An arginine on a helix of the DUF86 domain-containing protein from Eubacteriales sits where both chains of an antibody Fv meet it. In the starting design, the heavy variable domain (VH) packs against it, while the light variable domain (VL) offers it hydrogen bonds. The structures and binding changes described here all come from a prediction model, not from lab measurements.

Target sequence: MDEKLAFQIRQISKYYERLKGIAQTSREDYVNNSILQGATERYLQLCIESCINVGNRLISMLQVDQQFEAPKTYADVFRELEKHRITQDLEPAMIEIAKFRNRLVHVYWDISPEVVYNIIHNNLEDINRYLKQIALYVTDNNL

Starting design: VH: QITLKESGPTLVKPTQTLTLTCTFSGFSLDDIITAVSWIRQPPGKALEWLASIFYLLGNFYNPSLKSRLTVTKDTSKNQVVLTMTNMDPVDTATYYCARDFDGTFDYWGQGTLVTVSS VL: DIQMTQSPSSLSTSVGDRVTITCRASQDISDNLAWYQQKPGKAPKLLIYDADMLQSGVASRFSGSGSGTDFTFTISSLQPEDVATYFCQQDYGNRWTFGQGTKLEIK

Numbering runs sequentially along each chain, without an antibody scheme. Binder residues carry a VH or VL label, and unlabelled residues belong to the target. Each variant is built on the best design so far and compared with it.

The first variant makes the replacement VH L57P, and predicted affinity falls sharply. This CDR-H2 leucine rests against M1 and the central arginine, R10. Proline has less reach and restricts the backbone, so it may both remove packing and distort the loop, though the model cannot place this variant reliably.

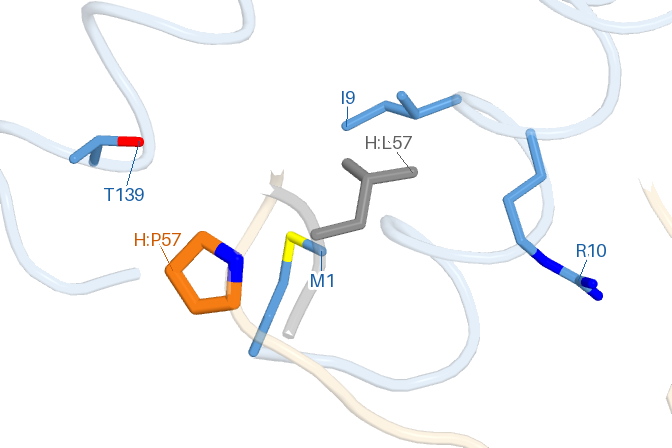
VH L57P, with the old side chain in gray, the new one in orange, and target residues M1, I9, R10 and T139 in blue. Throughout, dashed lines are the polar contacts of just the one model drawn; the discussion ignores those that don't recur across predictions.

With VL D50E, predicted affinity holds about level, and the replacement is not kept. The CDR-L2 aspartate forms salt bridges with K14 and R18 and a hydrogen bond to Y43. The longer glutamate retains the bridges but loses Y43. Elsewhere, VL contacts with A39 and R42 disappear, while VH L56 picks up L136 and T139. Keeping the charge may be what lets these trades balance.

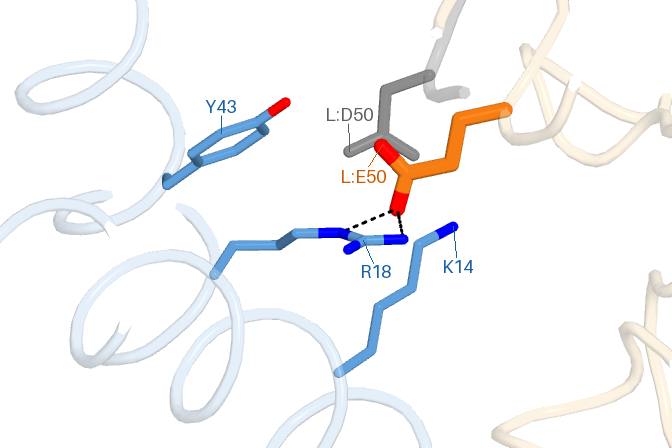
VL D50E beside target residues K14, R18 and Y43.

Combining VH F101R, VL N94G and VL W96E makes predicted affinity fall steeply. Beforehand, VH F101 in CDR-H3 lies against E17. In CDR-L3, VL N94 hydrogen-bonds to R10 and the backbone of E3, and VL W96 grazes R10. Stripping out aromatic rings and an amide could be costly, but the new pose is uncertain and the effects cannot be separated.

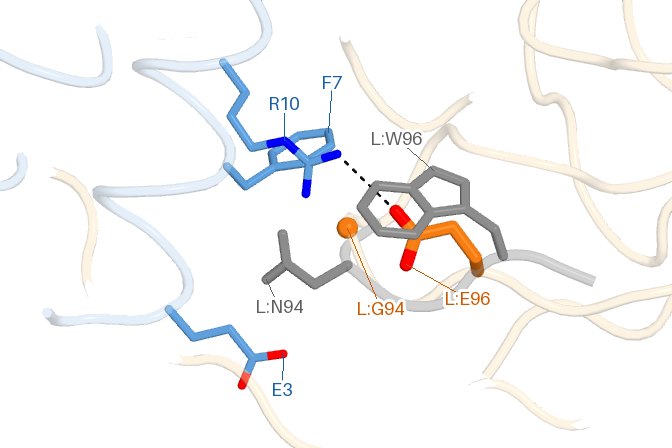
VL N94G and VL W96E with target residues E3, F7 and R10.

Next come VH I33P, VH L56P and VL Y49F, and predicted affinity falls a long way. VH I33 in CDR-H1 normally meets S13 and E17, VH L56 brushes M1 and T139, and the framework residue VL Y49 leans on R18. Prolines in two loops are plausible culprits, but there is no dependable structure to check.

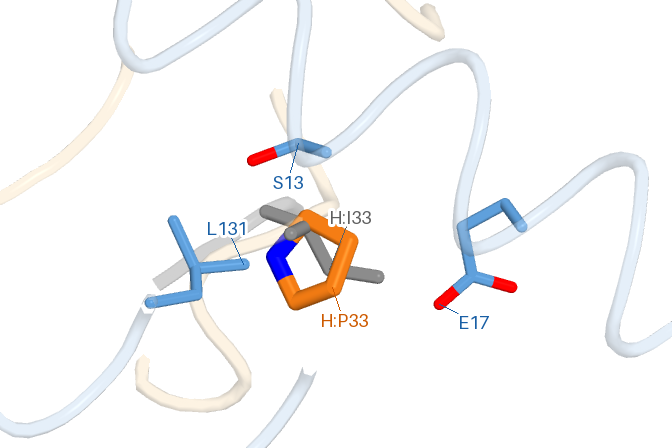
VH I33P near target residues S13, E17 and L131.

VH F54E, VL G93Q and VL N94V together bring a large fall in predicted affinity. All three original residues touch R10: the CDR-H2 phenylalanine by packing, the CDR-L3 glycine through its backbone, and the asparagine by a hydrogen bond. The new contacts are unresolved, but the replacements probably disturb the arginine's surroundings from several sides.

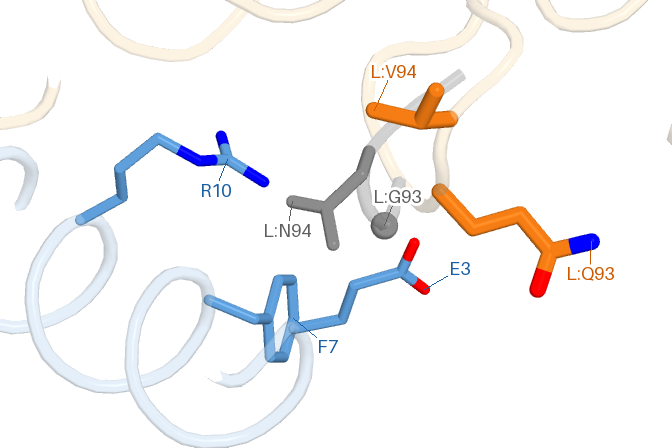
VL N94V and VL G93Q laid onto the earlier design's pose, with target residues E3, F7 and R10.

With VH F54D alone, predicted affinity falls heavily. An acid beside R10 might look like a ready salt bridge, yet no convincing complex emerges. Arginine also packs well against aromatic rings, and a short aspartate that prefers water is probably a poor substitute for that broad surface.

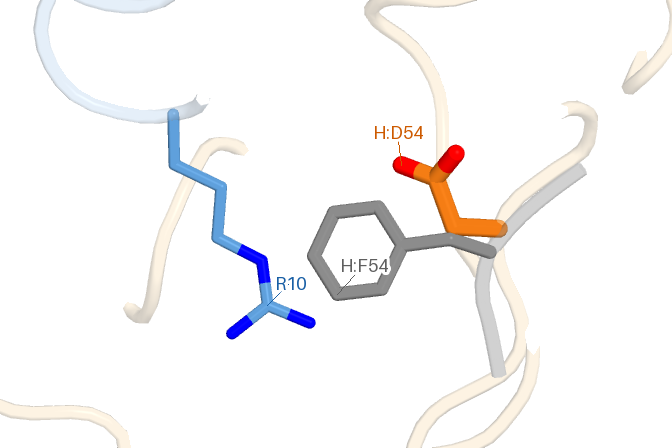
VH F54D next to target residue R10.

Pair VH F54Y with VL N94R, and predicted affinity falls. Tyrosine preserves the ring that meets R10, whereas the incoming arginine puts a positive charge where R10 had a hydrogen-bond partner. Repulsion is a reasonable guess, although the pose is too uncertain to show it.

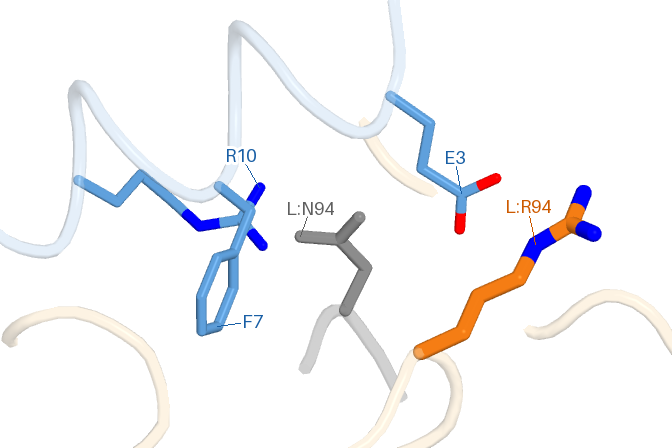
VL N94R among target residues E3, F7 and R10.

For VH I32Y with VL Y49A, predicted affinity falls sharply. The CDR-H1 isoleucine sits against L131 and A135, a hydrophobic patch where tyrosine may be too bulky. Alanine, meanwhile, removes the ring that lies on R18. Either could hurt, and no trustworthy pose settles the question.

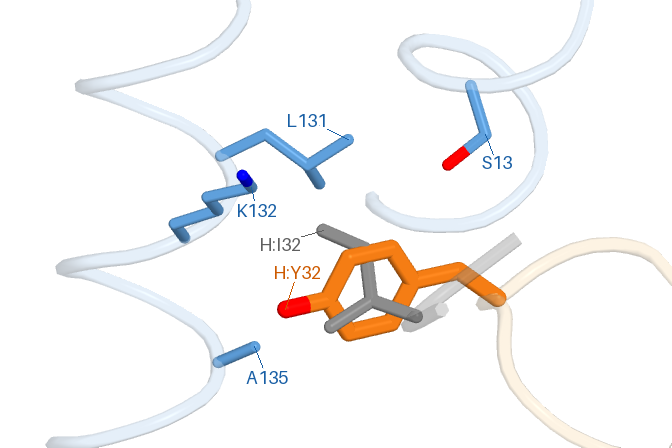
VH I32Y with target residues S13, L131, K132 and A135.

The single replacement VL G93V makes predicted affinity fall. Glycine hydrogen-bonds to R10 through its backbone, which valine could do in principle. Its branched side chain may crowd the site or change the loop's shape, but the resulting geometry is unclear.

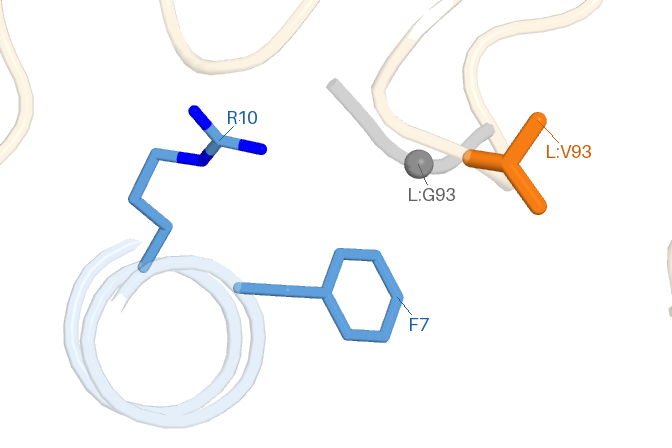
VL G93V beside target residues F7 and R10.

When VL N94R is tried by itself, predicted affinity falls steeply, and the model again finds no reliable pose. The earlier pairing therefore did not need VH F54Y to lose ground. A small, neutral amide seems to fit between R10 and the E3 backbone better than a long, positive side chain.

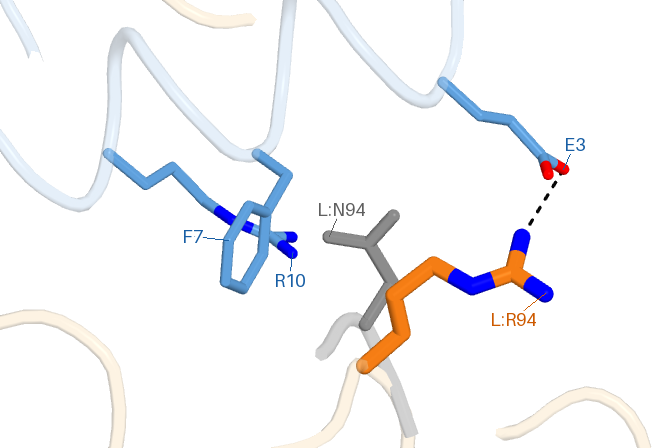
VL N94R with target residues E3, F7 and R10.

Under VH F54Y, VH F101K and VL Y49Q, predicted affinity falls. The original rings pack against R10, E17 and R18, respectively. Two become flexible polar chains, which may cover those residues less well, though the new contacts cannot be read with confidence. The start remains the best design so far.

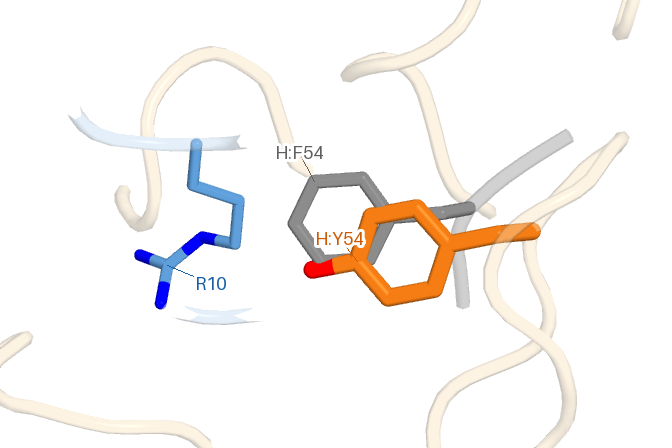
VH F54Y beside target residue R10.

With VH F54W and VL N32Y, predicted affinity rises. Tryptophan keeps the packing against R10, using a larger ring. In CDR-L1, the asparagine's hydrogen bond to K14 gives way to a tyrosine that lies against F7 and hydrogen-bonds to Q11 and Y15. VH F101 also gains contact with K14, while VL D91 loses its salt bridge to K14 and VL D50 its packing on Y43. The added aromatic surface plausibly outweighs those losses, though neither replacement can be credited alone. Both are carried forward.

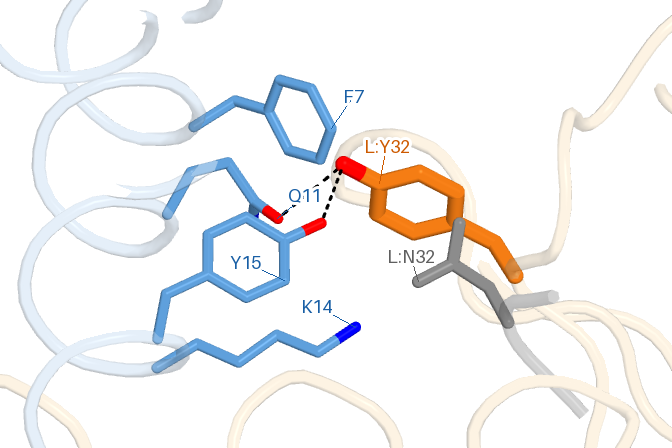
VL N32Y with target residues F7, Q11, K14 and Y15.

On that background, VH I33A makes predicted affinity rise. The isoleucine at this stage presses against R10, S13 and K14. Alanine keeps only S13, but adds a backbone hydrogen bond to it, suggesting that a smaller side chain lets the loop settle against the helix. This becomes the best design so far.

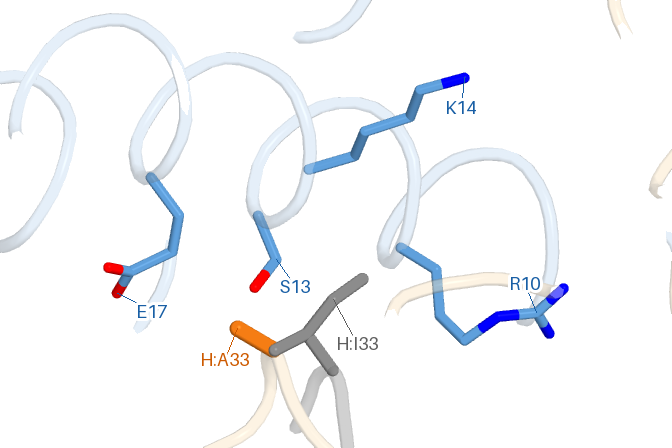
VH I33A near target residues R10, S13, K14 and E17.

A variant carrying VH A33L, VH L57N and VL D50E shows a large fall in predicted affinity. It returns bulk beside S13 and puts a polar amide in place of the leucine covering M1, A6, I9 and R10. Since VL D50E earlier kept its salt bridges at no clear cost, the VH replacements are the likelier causes, although no firm pose confirms this.

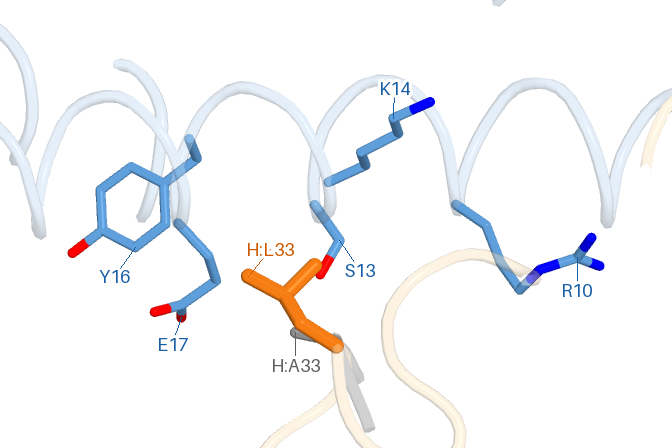
VH A33L laid onto the earlier design's pose, with target residues R10, S13, K14, Y16 and E17.

VH D102T plus VL G93N leaves predicted affinity essentially unchanged, and the pair is set aside. In the best design so far, the CDR-H3 aspartate forms a salt bridge with R10, hydrogen-bonds to Q11 and touches K14. Threonine instead packs against K14 and E17 and hydrogen-bonds to R18. The new asparagine only skims F7 and R10, losing glycine's backbone bond. Elsewhere, VH I32 and VL W96 gain contacts while VH A33 and VH F101 lose some, so the effects may cancel.

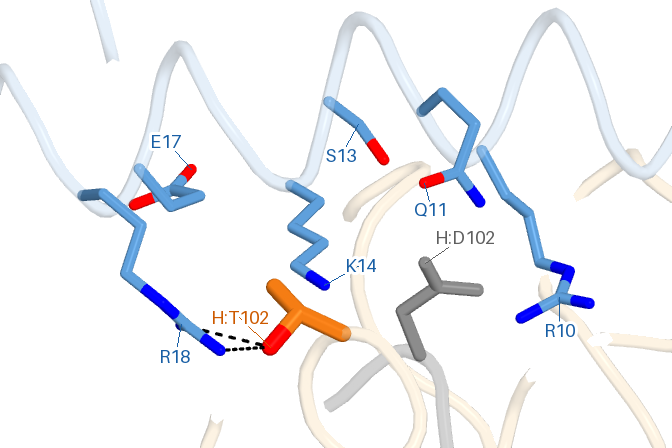
VH D102T with target residues R10, Q11, S13, K14, E17 and R18.

With VH D31T, VH D102T and VL S30E, predicted affinity rises, and all three are kept. VH D31T removes a CDR-H1 negative charge close to E17, leaving a threonine in glancing contact. VH T102 retains packing on K14 but gives up the bonds to R10 and Q11, and VH I32 loses A135. Neither VL S30 nor VL E30 makes a lasting target contact. Relief of repulsion is a plausible explanation, but no variant isolates it.

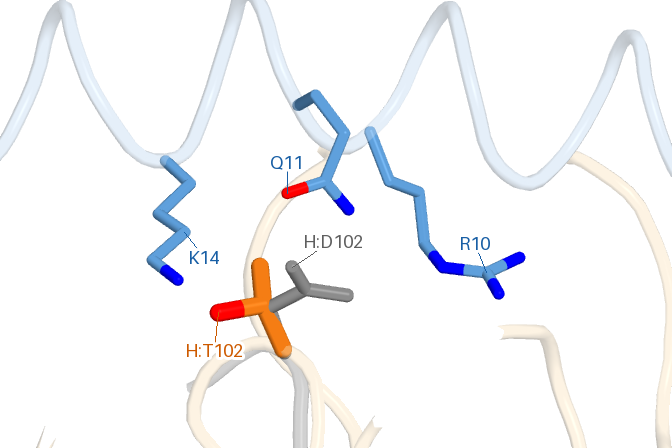
VH D102T beside target residues R10, Q11 and K14.

That variant is the best overall, with a confidently modelled interface and predicted affinity far above the start. It carries VH D31T, VH I33A, VH F54W, VH D102T, VL S30E and VL N32Y.

Final design: VH: QITLKESGPTLVKPTQTLTLTCTFSGFSLDTIATAVSWIRQPPGKALEWLASIWYLLGNFYNPSLKSRLTVTKDTSKNQVVLTMTNMDPVDTATYYCARDFTGTFDYWGQGTLVTVSS VL: DIQMTQSPSSLSTSVGDRVTITCRASQDIEDYLAWYQQKPGKAPKLLIYDADMLQSGVASRFSGSGSGTDFTFTISSLQPEDVATYFCQQDYGNRWTFGQGTKLEIK

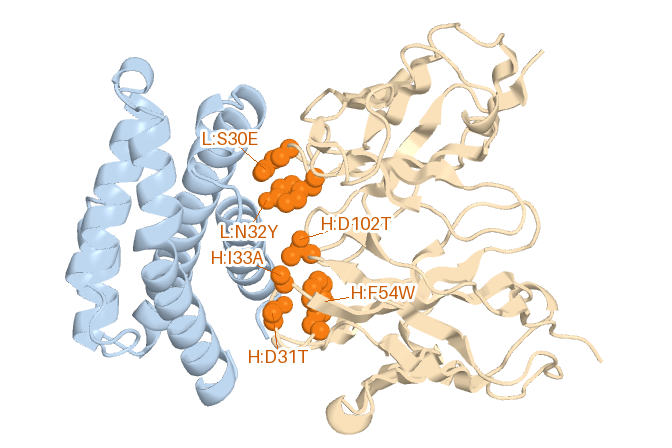
The whole final complex, with the target in pale blue, the binder in pale orange, and side chains that differ from the start as orange spheres.

The predictions favor a binder that surrounds R10 with packing and neutral hydrogen bonds: a large aromatic at VH 54 and a small amide at VL 94. Nearby, they favor leucine at VH 57 against M1, A6 and I9, isoleucine at VH 32 against L131, and a small residue at VH 33 beside S13. The best design also uses tyrosine at VL 32 to reach F7, Q11 and Y15, and rings at VH 101 and VL 49 to cover the long side chains of K14, E17 and R18, though these positions were only changed in combination.

Acids appear to belong in VL, where position 50 pairs with K14 and R18 and positions 31 and 52 pair with R42. A neutral residue seems preferable at VH 31, close to E17. The clearest things to avoid are aspartate at VH 54, proline at VH 57, valine at VL 93 and arginine at VL 94, each of which lowers predicted affinity on its own.